Substitutions in an antibody Fv designed against a Rhodococcus ChsH2 rubredoxin-like zinc ribbon domain-containing protein

Target sequence: MTAIIPTEEERYLPATVGEITSLLASTCDACGRTHFPTVAECPACGGVVHETRLSRGRLSALTEVTATPPGALIEQPYNVGVTDFAEKIRVIGLLDGDAVVGDEIEVVVFEYHPERSTFAFRRRTS

Starting Fv: VH: EVQLVQSGAEVKKPGASVKVSCKASGYDVIFDGAHWVRQAPGQGLEWIGYIYLLLYAITYARKFQGRVTMTADTSTSTVYMELSSLRSEDTAVYYCARVISDGDGSSLYWGQGTLVTVSS VL: DVQVTQSPSSLSASVGDRVTITCRSSQSVLSSSGKNYLSWYLHKPGKAPQLLIYEASNRYSGVPDRFSGSGSGTDFTLTISSLQPEDFATYYCQQLYFDPYTFGQGTKVEIK

Structure prediction before any mutation:
């Protein structure tokens, strides 16, 4: 795999820390598979892809990481979850807050280290 | 027991690319990160960048931006560092250092190093 | 880039000596949660670096208690209370707060 890994902007739409955003994914025009992060062409069939935005999903799994590894940039404890999106893709990411399996999830910008952000999954409140 | 095994030594000409692999064995690890560090002959340690597999969090030291690409294959627990447009000053031993966490404990492991020699 | 400067660049010592190495970061690496993002490594030729101290003062698993780290913010110290034959090596500090995560230039500890 020789692809240049994109900046944070290319994994999710630019937004302020703590704000709702969407993940940037690729959906194949031919086979309909969705890939995250984005790809230049479908790895399953070689087809042309178009951009898809993943905004809301449902938490299907979660685990807690409690140990502080040396050299880790994320302070423990933290929770990691698997979110199922309607586009038939599962994405692993950090949890922001106290979501439990089955909750509806929104995607947010999360600061995991000074001046370093990524996406996280937060329980959607109505 | 976790072991990190890097790919073998490489000799390259200026302008070529090199791709170094770092495979973790002995554990199925889902939540880890990898730093890449090098040491040129007679020099100190130099941080190149990191890839945090789970979070798709990747950054490169400014010096290497545009020439380095870090990727991962989670199915084989392998991370890669590719350095392009090689120069003689890129001659160094390249180390991967992986932060591995299994939810109960976590450790920092180092690969054995990969000598990359760039010569005409 | 944050500059990280070690002192001294080299030193000569005998077995049993107390050795002190300092590390200064051009910017504070103390987080709002009170964590100092500063590590110390031992490096011998032909071997991978070995982590000694992380978060300024936490001894990594398996590291002898003669190694200790102290300091906060911008000024840090690695102390070897009684130097042993296996401790002759080059020592590096590294800050892990500001990108890029810079190493000091190294301190070579040699036998007198």
């Amino acid at each position: 795999m020789t692809a240049i890994i994109p900046t944070e902007e290319e994994r999710y739409l630019p937004a302020t820390v703590g704000e709702i955003t969407s993940l940037l994914a690729s959906t194949c025009d031919a086979c309909g598979r969705t890939h995250f992060p984005t790809v230049a062409e479908c790895p399953a069939c070689g087809g042309v892809v178009h951009e898809t935005r993943l905004s809301r999903g449902r938490l299907s799994a979660l685990t807690e990481v409690t140990a502080t590894p040396p050299g880790a940039l994320i302070e423990q404890p933290y929770n990691v979850g698997v979110t199922d999106f309607a586009e038939k893709i599962r994405v692993i990411g950090l949890l922001d807050g106290d979501a439990v399996v089955g909750d509806e999830i929104e995607v947010v910008v999360f600061e995991y280290h000074p001046e370093r952000s990524t996406f996280a999954f937060r329980r959607r409140t109505s | 027991e976790v072991q990190l095994v890097q790919s073998g030594a490489e000799v390259k000409k200026p302008g070529a690319s090199v791709k170094v692999s770092c495979k973790a064995s002995g554990y199925d690890v889902i939540f880890d990160g990898a730093h890449w560090v090098r040491q040129a002959p007679g020099q100190g340690l130099e941080w190149i960048g990191y890839i945090y597999l789970l979070l798709y969090a990747i950054t490169y030291a400014r010096k290497f931006q545009g020439r380095v690409t870090m990727t991962a294959d989670t199915s084989t627990s392998t991370v890669y560092m590719e350095l392009s447009s090689l120069r003689s000053e890129d001659t160094a031993v390249y180390y991967c250092a992986r932060v591995i966490s299994d939810g109960d404990g976590s450790s920092l492991y180092w690969g054995q190093g990969t000598l990359v020699t760039v010569s005409s | 880039d944050v500059q990280v400067t070690q002192s001294p660049s080299s030193l000569s010592a005998s077995v049993g000596d107390r050795v002190t190495i300092t590390c200064r970061s051009s910017q504070s690496v103390l987080s709002s949660s009170g964590k100092n993002y500063l590590s110390w490594y031992l490096h011998k030729p032909g071997k991978a670096p070995q982590l000694l101290i992380y978060e300024a003062s936490n001894r990594y698993s398996g590291v002898p208690d003669r190694f200790s780290g102290s300091g906060s913010g911008t000024d840090f110290t690695l102390t070897i209370s009684s130097l042993q034959p296996e401790d002759f090596a080059t020592y590096y500090c590294q800050q892990l707060y500001f990108d890029p995560y810079t190493f000091g230039q190294g301190t070579k500890v040699e036998i007198k």

The site on this ChsH2 protein has three main parts. A largely hydrophobic strand surface, including target V80, I92 and L94, receives heavy L54 and L55 of CDR-H2, with heavy Y56 alongside. The target loop from A67 to E75 meets both antibody chains, and the segment from target Y112 to R116 offers polar partners, chiefly to CDR-L3.

Antibody residues are marked heavy or light, and numbering is sequential along each chain. All structures are predicted, and the binding outcomes are computed from their interfaces rather than measured. Each trial is built on and compared with the running best, initially the starting Fv.

Trial 1. Heavy Y50W + light Y54F is predicted to weaken binding. In the starting Fv, heavy Y50 lies against target L73 and hydrogen-bonds to target Y112, while light Y54, in the framework, rests on target P70. Tryptophan adds bulk, and both substitutions remove a hydroxyl. The variant cannot be placed reliably, so loss of the bond to target Y112 is only a possible cause. The starting Fv remains the running best.

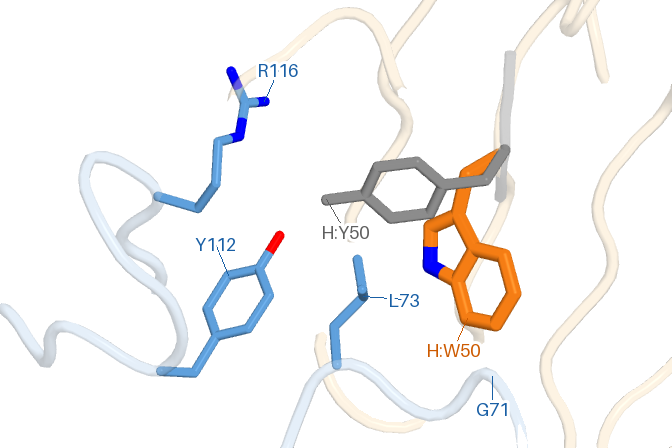
Heavy Y50W, overlaid on the earlier pose, with the old side chain in gray, the new one in orange and target G71, L73, Y112 and R116 in blue. Dashes in these pictures mark polar contacts in a single prediction; some don't hold up in repeat predictions, and the text doesn't count them.

Trial 2. Light Y97L + Y101L is predicted to be tolerated, with binding about unchanged. Light L97 keeps the tyrosine's backbone hydrogen bond to target H113 and its contact with target P114, and adds a backbone bond to target R116. Light L101 gives up packing with target L73 and only grazes target R116, while heavy L54 loses target I92. Neither ring appears essential, but the pair is not carried forward.

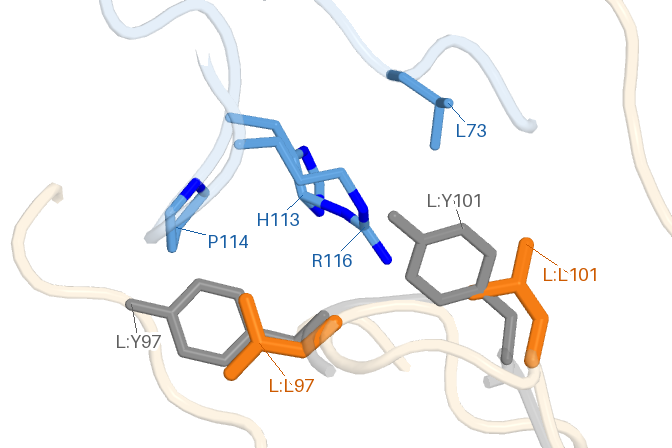
Light Y97L + Y101L beside target L73, H113, P114 and R116.

Trial 3. With heavy S106Y + light Y97R, predicted binding is about the same. The larger heavy Y106, in CDR-H3, keeps contact with target P69 and also reaches target V65. Light R97 still meets target P114 but loses the backbone bond to target H113. Elsewhere, heavy D73 comes against target T2. Gains and losses may cancel, and the running best stands.

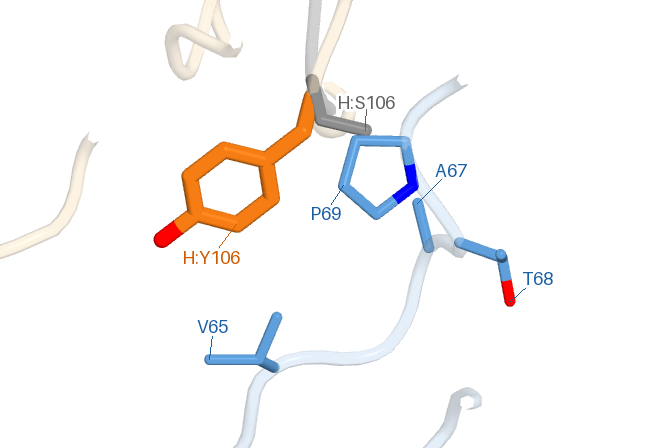
Heavy S106Y with target V65, A67, T68 and P69.

Trial 4. Heavy G33S + L55V is predicted to strengthen binding. Heavy position 33, in CDR-H1, has no stable target contact before or after. Heavy L55 touches target I74 and L94, whereas the shorter, β-branched valine touches target V80 and L94. The backbone hydrogen bond to target T118 passes from heavy position 55 to heavy Y56, and heavy L54 leaves target V80. Valine may seat CDR-H2 better on the hydrophobic strands, although an indirect effect of the serine cannot be excluded. Both substitutions enter the running best.

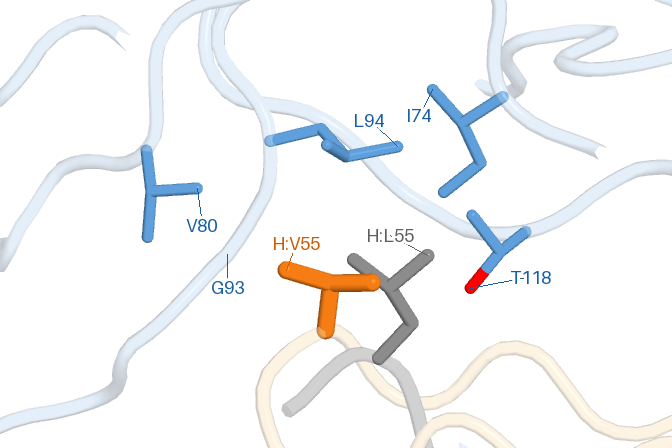
Heavy L55V among target I74, V80, G93, L94 and T118.

Trial 5. Predicted binding is far weaker with heavy Y56T + light Y101W. In the running best, heavy Y56 nestles among target R11, F36, P37 and F119, and light Y101 lies against target L73 and H113. Threonine is probably too small to replace the first ring, and tryptophan may crowd the second site. No dependable model of the complex is available to check either idea, and the pair is dropped.

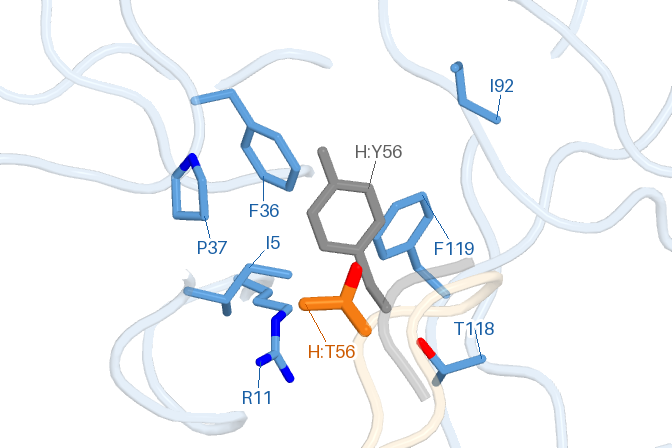
Heavy Y56T, superposed on the earlier pose, near target R11, F36, P37, I92 and F119.

Trial 6. Heavy F31I + light K35L is predicted to be severely damaging. Beforehand, heavy F31 covers target T63 and V65, and light K35 of CDR-L1 touches target E75. The substitutions remove a broad aromatic face and a positive charge beside an acidic residue. Either loss could matter, but the new contacts are uncertain. Neither substitution is kept.

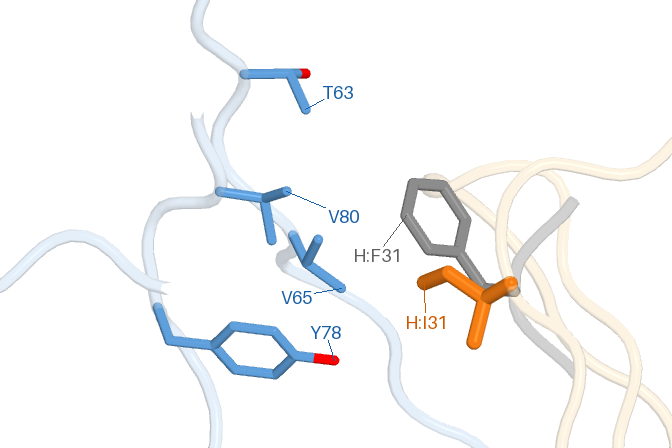
Heavy F31I with target T63, V65, Y78 and V80.

Trial 7. Light L96N + D99S is predicted to weaken binding greatly. Light L96 contacts target L73 and bonds through its backbone to target H113, while light D99 forms a salt bridge with target R116. Asparagine is a polar replacement for a hydrophobic contact, and serine cannot supply the charge. These are plausible costs, though the variant's position on the target is unresolved. The running best is unchanged.

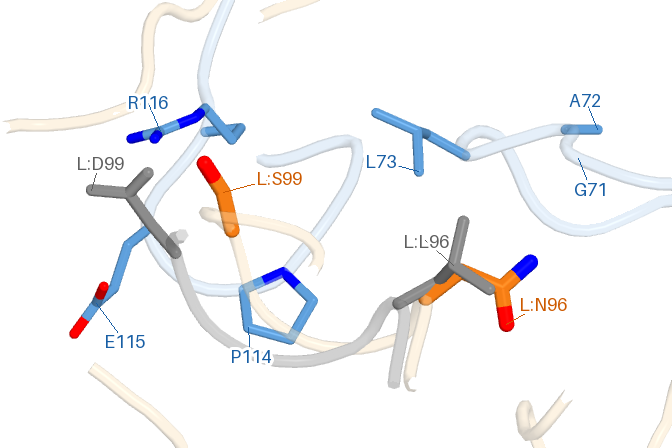
Light L96N + D99S, overlaid on the earlier pose, with target G71, A72, L73, P114, E115 and R116.

Trial 8. For heavy L54Q + light Y101M, predicted binding is much weaker. Heavy L54 sits against target I92, so glutamine would bring an amide onto a nonpolar surface. Methionine replaces the ring that meets target L73 and H113. Because leucine is tolerated at light position 101 in trial 2, the glutamine is the likelier cause, but it is not tested alone and the variant has no trustworthy placement. Both are discarded.

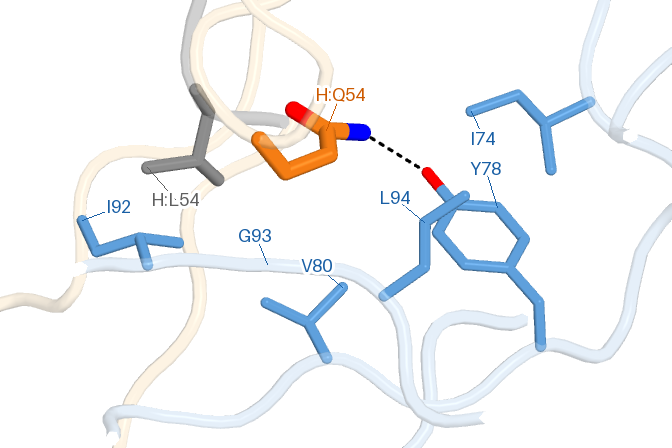
Heavy L54Q beside target I74, Y78, V80, I92 and L94.

Trial 9. Heavy V55L + light L96Q is predicted to be damaging. The restored heavy L55 regains target I74 and its backbone bond to target T118 but leaves target V80, and heavy L54 loses target I92. Light Q96 keeps the backbone bond to target H113 without the leucine's packing against target L73. Light Y101 gains a hydrogen bond to target R116, which apparently does not repay the lost hydrophobic contacts. Heavy V55 and light L96 stay.

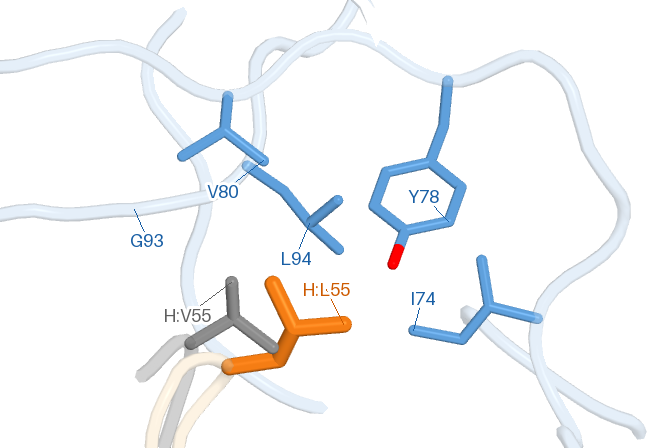
Heavy V55L among target I74, Y78, V80, G93 and L94.

Trial 10. Heavy I58V + light Y54R leaves predicted binding far weaker. Heavy I58 leans on target I5, and light Y54 on target P70. Valine is shorter by one carbon, while arginine puts a flexible, charged chain in place of a ring well suited to packing with proline. The second change is chemically the larger, but the modelled complex is too uncertain to show which matters. The pair is set aside.

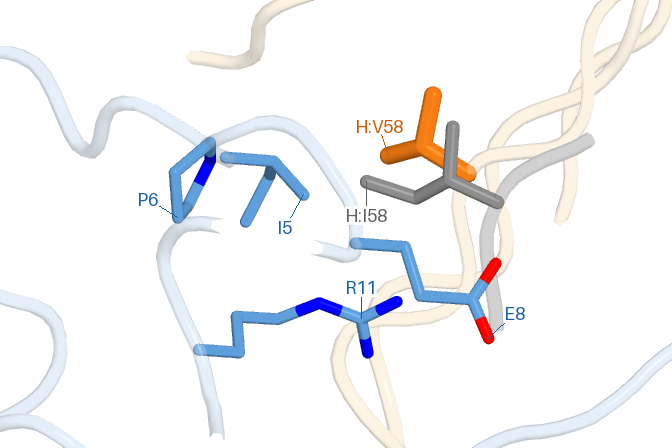
Heavy I58V near target I5, P6, E8 and R11.

Trial 11. Predicted binding is stronger with heavy G105S + light Y101H. Neither residue at heavy position 105 makes lasting contact with the target. Light H101 exchanges the tyrosine's packing with target L73 and H113 for a hydrogen bond to target R116. Heavy Y50 gains bonds to target Y112 and R116, and heavy F31 reaches target V80. In return, heavy V55 leaves target V80, and hydrogen bonds from heavy H35 to the target G71 backbone and from heavy Y52 to target Y78 disappear. The smaller ring may allow a better polar network around target R116, and the serine may restrain CDR-H3, but their effects are not separated. This variant becomes the running best.

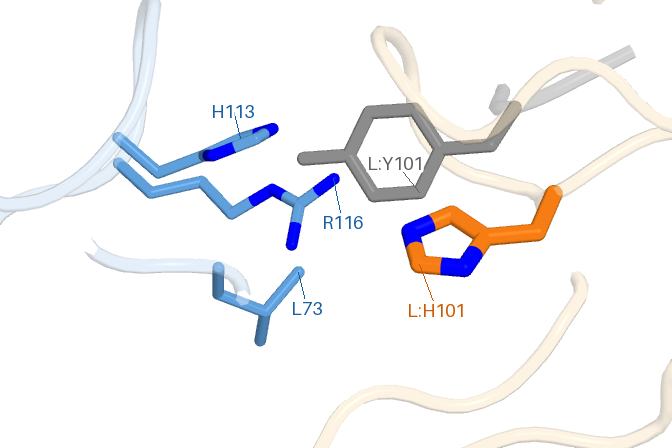
Light Y101H with target L73, H113 and R116.

Trial 12. Heavy Y56H + S106A is predicted to be strongly damaging. Heavy H56 preserves the hydrogen bonds to target R11 and the target I92 backbone, and still meets target F119, but loses packing with target F36, P37 and I92. Heavy A106 keeps target P69 while losing target P70 and the serine's bond to the target T68 backbone. Heavy Y50 also loses its bond to target R116, and heavy V99 its contact with target G71. Together with trial 5, this suggests that heavy position 56 needs a large ring, although the missing serine hydroxyl may contribute. Neither change is retained.

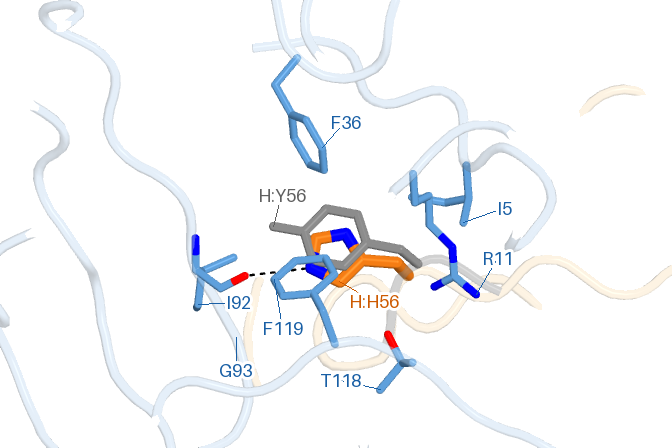
Heavy Y56H among target R11, F36, I92, T118 and F119.

Trial 13. Light F98D + H101E is predicted to weaken binding. Light position 98 only brushes target R116, before and after. Light E101 loses the histidine's bond to that arginine and makes marginal contact with target L73, so neither new acid forms a salt bridge. Heavy I30 gains target V65 and heavy D32 bonds to target Y78, but heavy F31, Y56 and V99 lose target V80, P37 and G71, respectively. Opposite charge alone seems insufficient without suitable geometry. The running best holds.

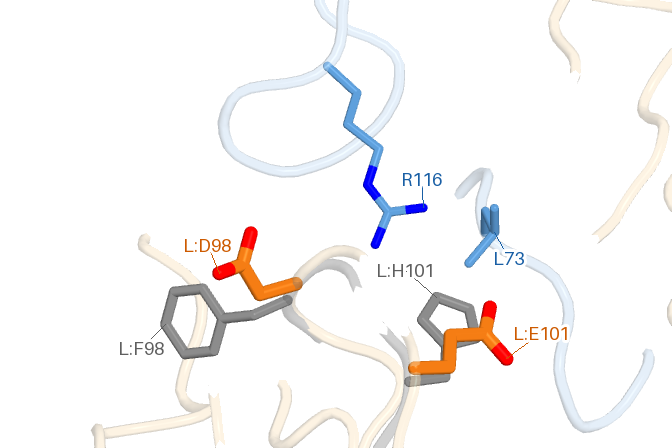
Light F98D + H101E beside target L73 and R116.

Trial 14. With light Y37I + L96Q, predicted binding is weaker. Light Y37 hydrogen-bonds to target E75 and lies against both it and target H113, whereas isoleucine, shorter and lacking a hydroxyl, makes no persistent contact. Light Q96 loses the backbone bond to target H113 and only skims target G71 and R116. Heavy Y50 loses its bonds to target Y112 and R116, and light Y97 leaves target P114. The depleted polar network probably explains the result, and the pair is not adopted.

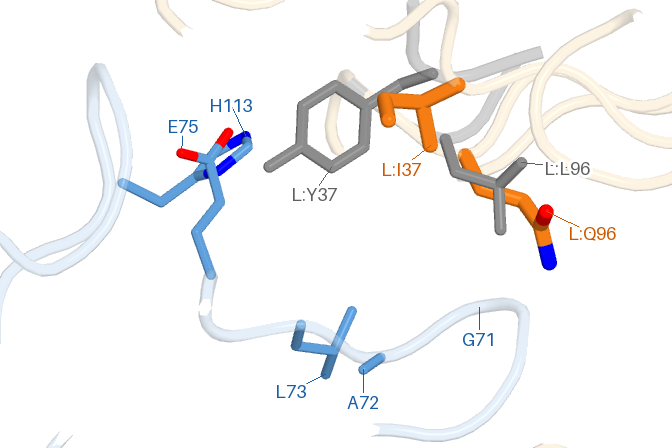
Light Y37I + L96Q with target G71, A72, L73, E75 and H113.

The best design overall is that of trial 11, carrying heavy G33S + L55V + G105S and light Y101H. Its predicted binding is far stronger than that of the starting Fv, and its interface is modelled with moderate confidence.

Final Fv: VH: EVQLVQSGAEVKKPGASVKVSCKASGYDVIFDSAHWVRQAPGQGLEWIGYIYLLVYAITYARKFQGRVTMTADTSTSTVYMELSSLRSEDTAVYYCARVISDGDSSSLYWGQGTLVTVSS VL: DVQVTQSPSSLSASVGDRVTITCRSSQSVLSSSGKNYLSWYLHKPGKAPQLLIYEASNRYSGVPDRFSGSGSGTDFTLTISSLQPEDFATYYCQQLYFDPHTFGQGTKVEIK

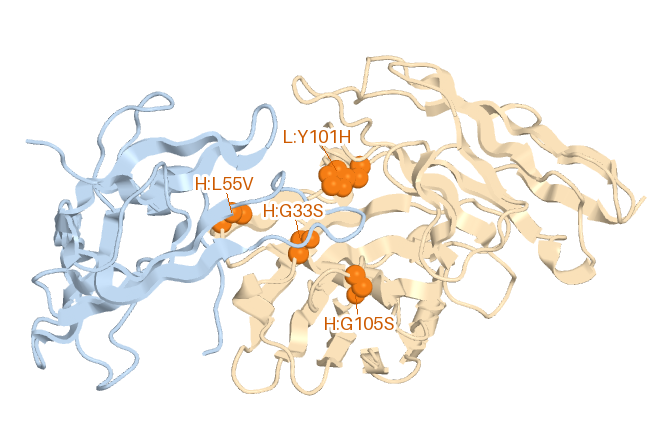
The whole final complex, with the target in pale blue, the Fv in pale orange and side chains that differ from the start as orange spheres.

Because substitutions come in pairs, preferences at single positions are inferences. On the target's strands, the predictions favor a hydrophobic CDR-H2, with leucine at heavy 54, compact valine at heavy 55 and a large aromatic at heavy 56, flanked by heavy F31 and I58. Along the target loop, they favor heavy V99 and S106 by target P69, light Y54 against target P70, and a hydrogen-bonding ring at light 37 for target E75. Around target Y112 to R116, they favor heavy Y50 and light H101 as hydrogen-bond partners, leucine at light 96 and an acid at light 99, while light 97 accepts varied side chains. The serines at heavy 33 and 105 may help indirectly. The predictions argue against shrinking heavy Y56, placing amides at heavy 54 or light 96, removing the partners of target E75 or R116, and adding acids at light 98 and 101 together.